# Reshaping a minibinder against bacterial nicotinamide-nucleotide amidase

The binder covers an exposed strand edge on bacterial nicotinamide-nucleotide amidase, along with the helices on either side. The strand offers backbone hydrogen bonds, while the C-terminal helix presents a row of arginines.

Target sequence: MSLPADVVTELIRRGLRIATAESLTAGLLAATIADVPGASATLQGGVVAYQNEVKERLLGVDPSRLASHGAVDAGVAAQMAEGARRRLGADIGVATTGVAGPEPHQGRAVGTVYLGIAGLPGPAAEELHLDGDREGIRRGTVEAALRSVLRRLDREARA

Starting binder, 88 residues: DDDEEEVKLNYGLGADDLERVSIKSARYNKKKDTVKALFIVVDDDGDEEPVPVDIPVSELQKGRSGNYAYATVNVKGFEVEVEVTLPQ

A model of the two together, with the target as the first chain:
Amino acid sequence: MSLPADVVTELIRRGLRIATAESLTAGLLAATIADVPGASATLQGGVVAYQNEVKERLLGVDPSRLASHGAVDAGVAAQMAEGARRRLGADIGVATTGVAGPEPHQGRAVGTVYLGIAGLPGPAAEELHLDGDREGIRRGTVEAALRSVLRRLDREARA
Amino acid sequence: DDDEEEVKLNYGLGADDLERVSIKSARYNKKKDTVKALFIVVDDDGDEEPVPVDIPVSELQKGRSGNYAYATVNVKGFEVEVEVTLPQ
Repeated sequence: MSLPADVVTELIRRGLRIATAESLTAGLLAATIADVPGASATLQGGVVAYQNEVKERLLGVDPSRLASHGAVDAGVAAQMAEGARRRLGADIGVATTGVAGPEPHQGRAVGTVYLGIAGLPGPAAEELHLDGDREGIRRGTVEAALRSVLRRLDREARA
Repeated sequence: DDDEEEVKLNYGLGADDLERVSIKSARYNKKKDTVKALFIVVDDDGDEEPVPVDIPVSELQKGRSGNYAYATVNVKGFEVEVEVTLPQ
């Protein structure tokens, strides 16, 4: 069974809804979840928060943090995830923000990505260092986000 | 070293703690079957300290798919959740 299918199966089994907040992946995370038959039982929705003003306006990300740290930032990722969870009425929020390239952005190297995770046990943010071109980094981000969700679901079951 | 191979290591902390802890390198030592990670920790004075952490593969929890493995490690009092890609 594929990684997206494993995630959707576990979310449905637990009666959990997931929402996404996507910058660099620009909807690819939500689309990957939606590709799984039956995903409508768990995919609450998502926000493509490509611009900082959308992060603030739709997800409630702190504008002073955006101004001082930029969007490629652990705190911004955590706030994006919590914003998606709360604003879309989901149990879980997952956020992506990072540098897909080809050029560095805001002092961050290509392949630097932050995940935000809200509504599951574990750290509110994760820092990824991904290889590849723009497409590879965006797809690698989706895979890392899904692995993180699944790992946290598996940990919760054991608790 | 011929017995060591660079590996990718992703890691998670609380969002504010990620300003204090970063990864400089991670290598898999084939002979010892151990992931050798070098973290950088920024203390309260802003000074950087390199912190080596050895993670035996026997202490890693395998993921459901692929060659990913996970652990929680203590890095100068920070509880760091790591994900490592194990070599083929």

All structures and outcomes here come from computed models of the interface, not from measurements of binding. Each mutant was compared with the parent, meaning the best design up to that point. Swaps always refer to binder residues.

## 1. Asn10Arg

Asn10, in the binder's second strand, lay against target Leu128 and hydrogen-bonded to the backbone of His129. The swap was predicted to be damaging. Arginine kept Leu128 and reached Ala144, but gave up the hydrogen bond and sat near target Arg147, where repulsion probably added to the cost.

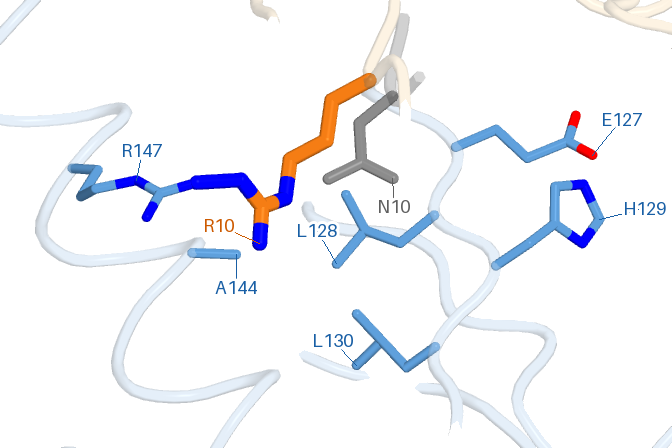
Asn10Arg near target Leu128, His129, Ala144 and Arg147, with the old side chain gray, the new one orange and target residues blue. Each close-up shows one of several predicted models, with close polar atoms joined by dashes; the text goes by what most predictions agree on, which may be fewer bonds.

## 2. Gln61Leu + Tyr70Trp

Loop residue Gln61 had no lasting target contact, while Tyr70, in the sixth strand, rested on target Arg151. The pair was predicted to be tolerated, without gain, so the parent stayed. Leu61 made no contact either, and the pose shifted, changing the strand pairing. Tryptophan still covered Arg151, suggesting that either ring can serve.

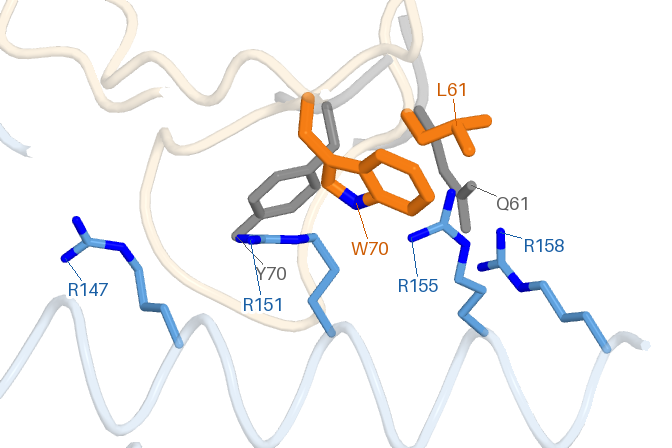
Tyr70Trp + Gln61Leu, with target Arg147, Arg151 and Arg155.

## 3. Arg64Lys + Glu81Tyr + Glu83Arg

Arg64, in a loop, bridged to target Glu10 and Asp154 and leaned on Leu150. In the seventh strand, Glu81 touched target Pro123 and paired with Arg155, while Glu83 paired with Arg147 and Arg151. This mutant was predicted to be severely damaging, and could not be placed reliably on the target. Removing acids and adding a positive charge opposite the arginines is a plausible cause, though no swap was isolated.

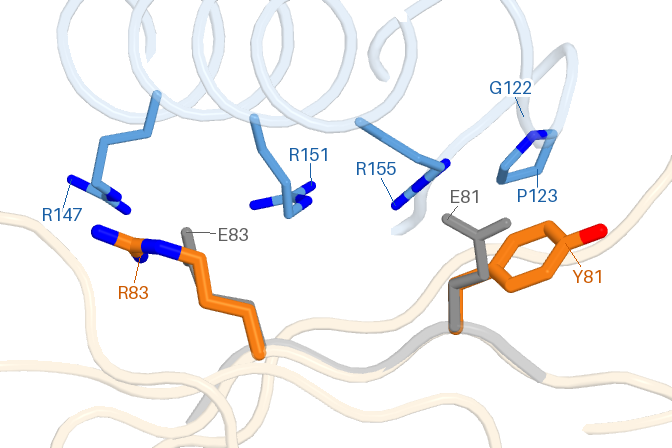
Glu81Tyr + Glu83Arg laid onto the parent's pose, beside target Pro123, Arg147, Arg151 and Arg155.

## 4. Glu83Met

Here the glutamate facing target Arg147 and Arg151 was changed alone. Methionine was predicted to be tolerated, with no real change, and was not kept. It settled against target Glu126 and Arg151, while binder Glu81 picked up a salt bridge to Arg151. Packing and a neighbouring acid apparently made up for the missing charge.

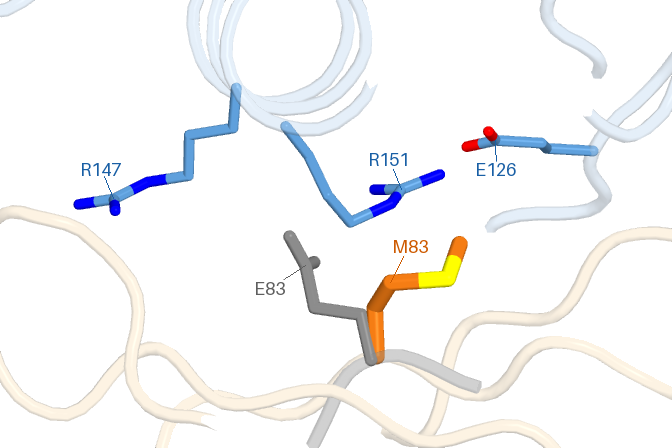
Glu83Met among target Glu126, Arg147 and Arg151.

## 5. Leu13Trp + Ala15Ile + Glu19Gln

Leu13, in the second strand, paired backbone to backbone with target Ala125. In the first helix, Ala15 touched target Ala74, and Glu19 engaged Arg65 and His69 while lying near Asp73. Together the swaps were predicted to be damaging.

Trp13 spread over target Ala74, Tyr114, Ala125 and Glu127, Ile15 touched Ala124, and Gln19 hydrogen-bonded to Asp73. However, the salt bridge to Arg65 disappeared and binder Leu18 left target Ala125. Crowding or the lost charge may have outweighed the added contacts.

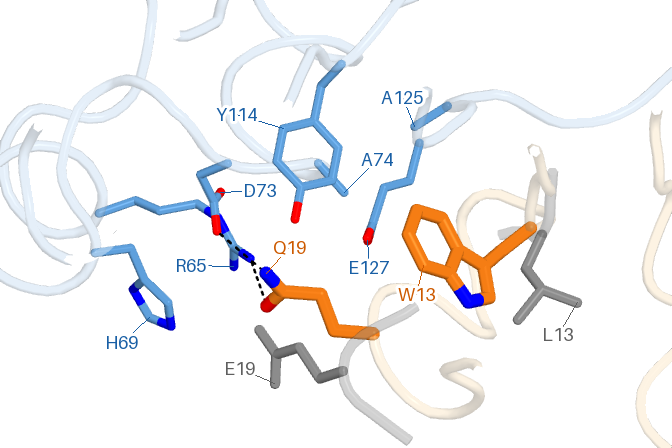
Leu13Trp + Glu19Gln, with target Arg65, Asp73, Ala74, Tyr114, Ala125 and Glu127.

## 6. Lys8Pro + Ile23Leu + Tyr68Pro

Loop residue Lys8 formed a salt bridge with target Asp131, and Ile23, in the third strand, grazed His129. Tyr68, in the sixth, lay on target Arg147 and hydrogen-bonded to it. The prediction for this set was damaging. Of the new residues only Pro68 held a contact, still with Arg147, and the pose moved. The lost salt bridge could be responsible, as could proline, which lacks the amide hydrogen used in strand pairing.

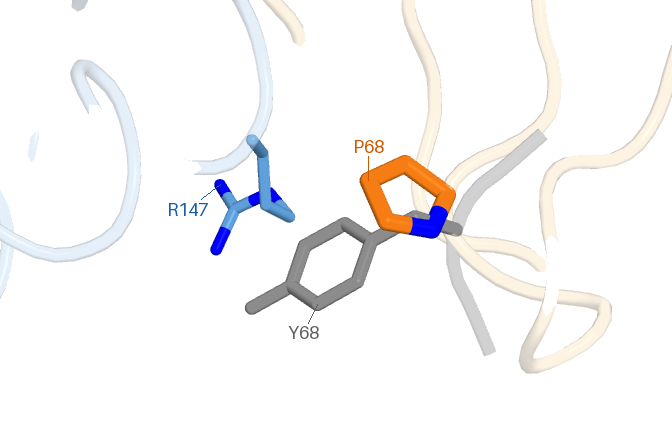
Tyr68Pro beside target Arg147.

## 7. Asp16Glu + Tyr70Gly

Asp16, in the first helix, only brushed target Arg65, whereas Tyr70 covered Arg151. Changing both was predicted to be damaging. Neither replacement held a contact, and binder Tyr68 lost its hydrogen bond to target Arg147. Glycine is the likelier culprit, since it removes the ring and tends to destabilize strands.

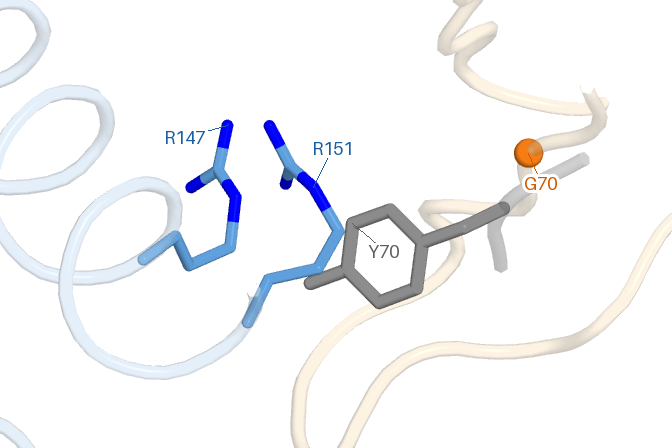
Tyr70Gly near target Arg147 and Arg151.

## 8. Glu81Phe

Glu81 sat against target Pro123 and paired with Arg155. Phenylalanine was predicted to be damaging here. The ring moved onto target Arg151 and the pose slid, so that binder Tyr11 paired with target His129 instead of Glu127. The acid probably helps fix the binder's position.

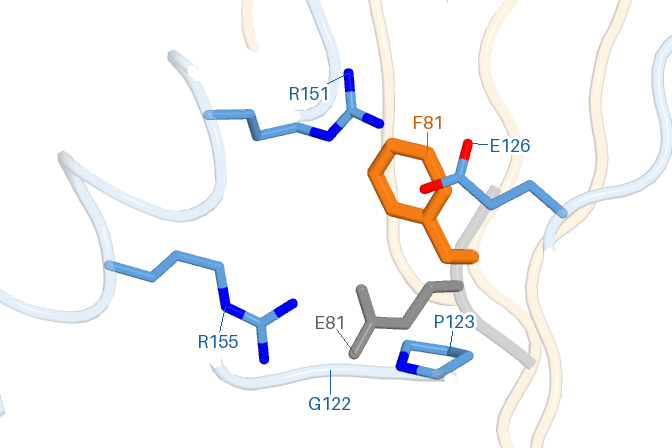
Glu81Phe with target Pro123, Glu126, Arg151 and Arg155.

## 9. Leu13Ala

Leu13 held target Ala125 through its backbone, without steady side-chain packing. Alanine was predicted to be strongly advantageous, and this mutant became the parent. The backbone bond remained and no new contact appeared, so the contacts do not explain the gain. Perhaps a small side chain lets the strands sit together more easily.

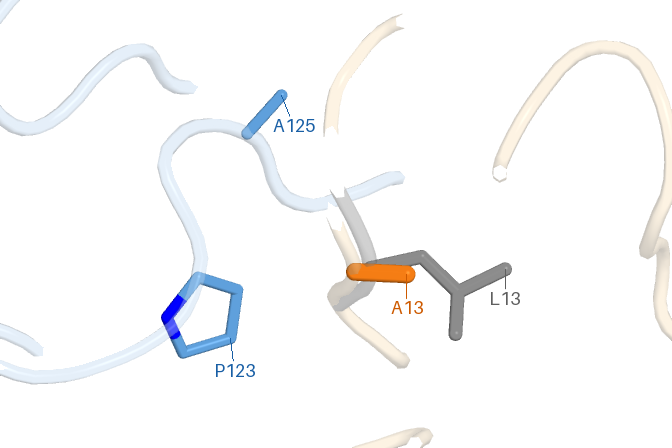
Leu13Ala beside target Pro123 and Ala125.

## 10. Gly12Trp + Glu81Gln

Gly12, in the second strand, skimmed target Pro123, Ala125 and Glu126. In this parent Glu81 bridged to target Arg151 as well as Arg155. The combination was predicted to be severely damaging, with no dependable binding arrangement. Tryptophan may not fit so close to the target strand, and glutamine forfeits the charge; either could have been decisive.

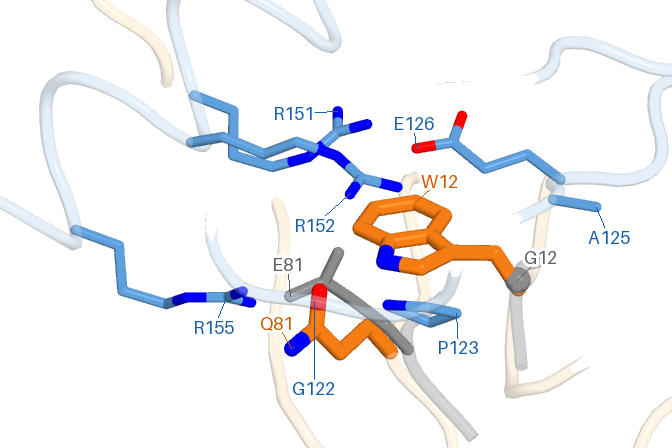
Gly12Trp + Glu81Gln, with target Pro123, Ala125, Glu126, Arg151 and Arg155.

## 11. Ala13Thr + Ala15Ser + Glu83Asp

Ala13 paired with the backbone of target Ala125, Ala15 touched Ala74, and Glu83 bridged to Arg147 and Arg151. Modest as they look, these swaps were predicted to be severely damaging. Asp83 kept its salt bridges, but Thr13 lost the backbone bond, Ser15 only skimmed the target, and binder Tyr68 lost its hydrogen bond to Arg147. Loosening around the target strand seems the likeliest explanation.

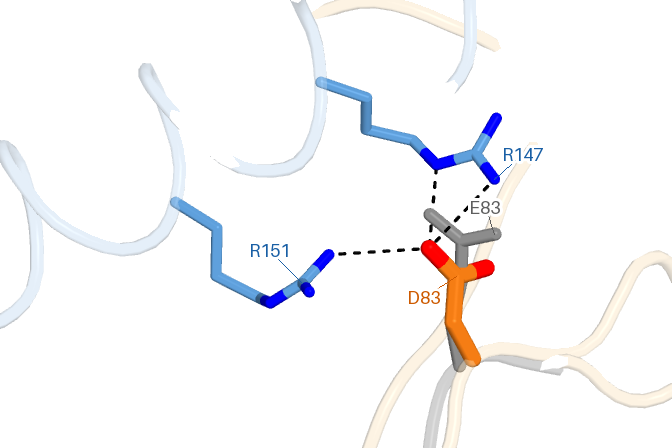
Glu83Asp facing target Arg147 and Arg151.

## 12. Ala13Thr + Glu19Asp

Ala13, at the strand pairing, was now changed along with Glu19, the partner of target Arg65. This too was predicted to be damaging. Thr13 bonded to the backbones of target Ala124 and Ala125, and Asp19 retained the salt bridge, so no lost contact accounts for it. A preference for a small residue at 13 would fit, though threonine was never tested alone.

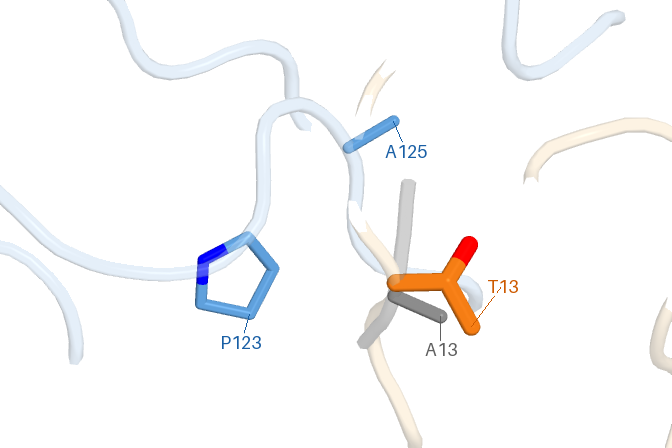
Ala13Thr near target Pro123 and Ala125.

## 13. Arg64Leu

Arg64 combined salt bridges to target Glu10 and Asp154 with packing on Leu150. Leucine was predicted to be damaging. It touched Leu150 and Asp154 but could form no salt bridge, and binder Glu83 lost its link to target Arg151. Nonpolar contact alone seems insufficient in this acidic patch.

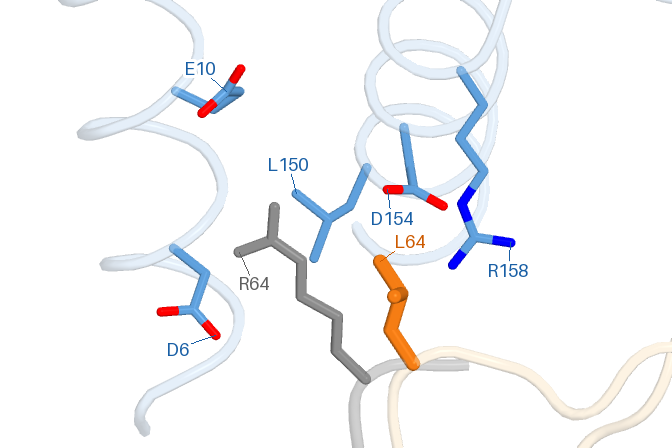
Arg64Leu among target Asp6, Glu10, Leu150 and Asp154.

## 14. Gly63Glu + Ser65Tyr

Neither of these loop residues had a persistent target contact. The pair was predicted to be advantageous and was carried forward.

Glu63 formed salt bridges with target Arg147 and Arg151. Tyr65 nestled against target Ser2, Leu3, Asp6 and Leu150, hydrogen-bonding to Asp6 and the N-terminal backbone. Binder Arg64 also gained a salt bridge to Asp6, although Tyr68 lost its hydrogen bond to Arg147. The enlarged interface probably explains the gain, but the credit cannot be divided between the swaps.

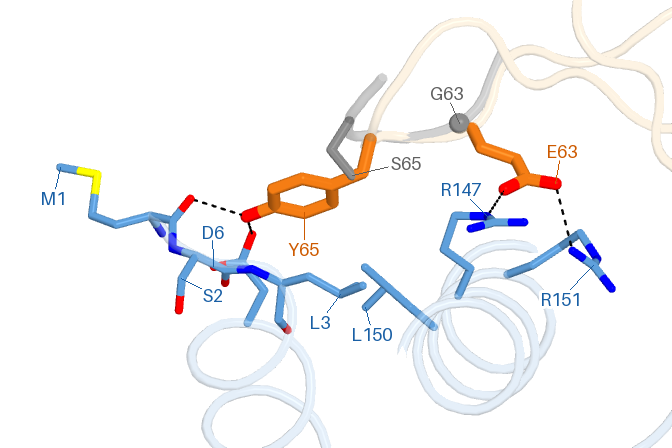
Ser65Tyr + Gly63Glu, with target Met1, Ser2, Leu3, Asp6, Arg147, Leu150 and Arg151.

## 15. Leu18Met + Asn29Ser + Val73Ile

Leu18, in the first helix, rested on target Ala74 and Ala125. Strand residues Asn29 and Val73 made no regular target contact. Predicted to be advantageous, this mutant became the parent. Met18 kept both alanines and extended to target Glu126 and Glu127, while Ser29 and Ile73 remained out of contact. Methionine's flexible reach may be the reason, but effects of the other swaps on the fold cannot be excluded.

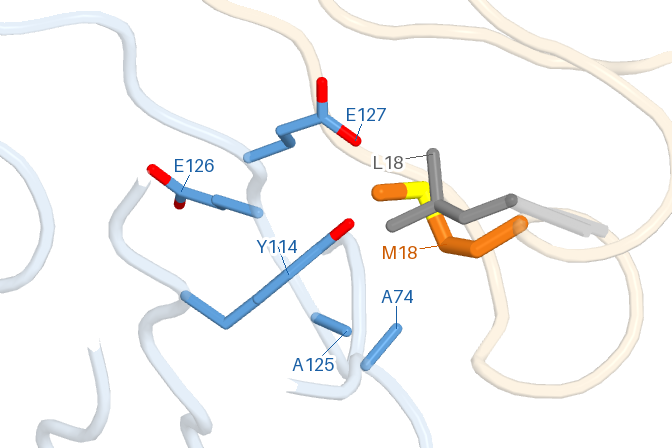
Leu18Met against target Ala74, Ala125, Glu126 and Glu127.

## 16. Lys24Glu + Asp47Lys + Leu60Met

Strand residues Lys24 and Asp47 and loop residue Leu60 all lacked stable target contacts. The swaps were predicted to be tolerated, making no real difference, and were not retained. The replacements stayed off the target too, which probably explains the indifference, though binder Lys8 added packing on target Asp131.

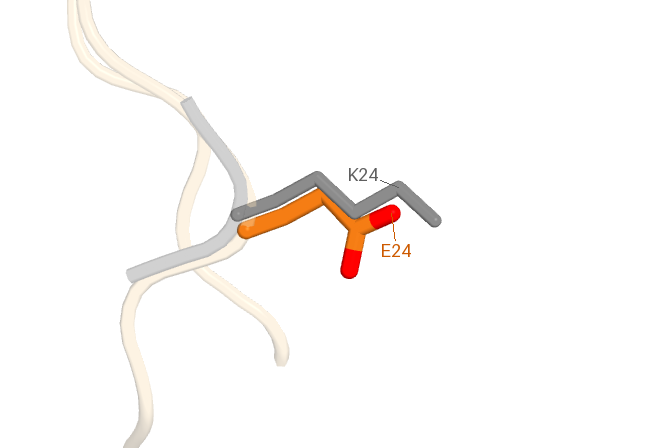
Lys24Glu, with no target residue close enough to be drawn.

## What this target wants from a binder

The best design was mutant 15, carrying Leu13Ala + Leu18Met + Asn29Ser + Gly63Glu + Ser65Tyr + Val73Ile. Its modelled interface was confident, and it was predicted to be far better than the start.

Final binder: DDDEEEVKLNYGAGADDMERVSIKSARYSKKKDTVKALFIVVDDDGDEEPVPVDIPVSELQKERYGNYAYATINVKGFEVEVEVTLPQ

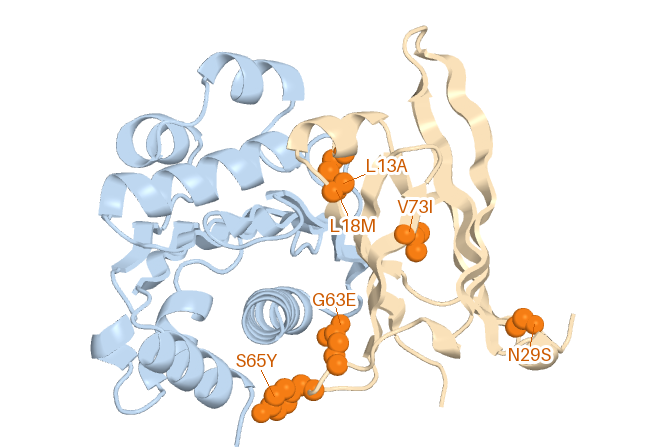
The final complex, with the target pale blue, the binder pale orange and side chains that differ from the start as orange spheres.

Along target Ala124 to His129, the predictions favored backbone pairing through binder Tyr11 and Ala13, with Asn10 hydrogen-bonding alongside and a small side chain at 13. Nearby, the best model had Met18 covering target Ala74 and the strand, and salt bridges from binder Lys8 to Asp131 and Glu19 to Arg65.

Against target Arg147, Arg151 and Arg155, they favored acids at binder positions 63 and 81 and aromatic rings at 68 and 70, while 83 accepted glutamate or methionine. Binder Arg64 suited the acidic patch around target Asp154, and Tyr65 extended the interface to the target's N-terminus.

The predictions argued against positive charge near the target's arginines and against hydrophobic replacements for binder Arg64 or Glu81. Less certainly, because these swaps came in combinations, they disfavored bulk at 12, bulk or branching at 13, and proline or glycine in the binder's sixth strand.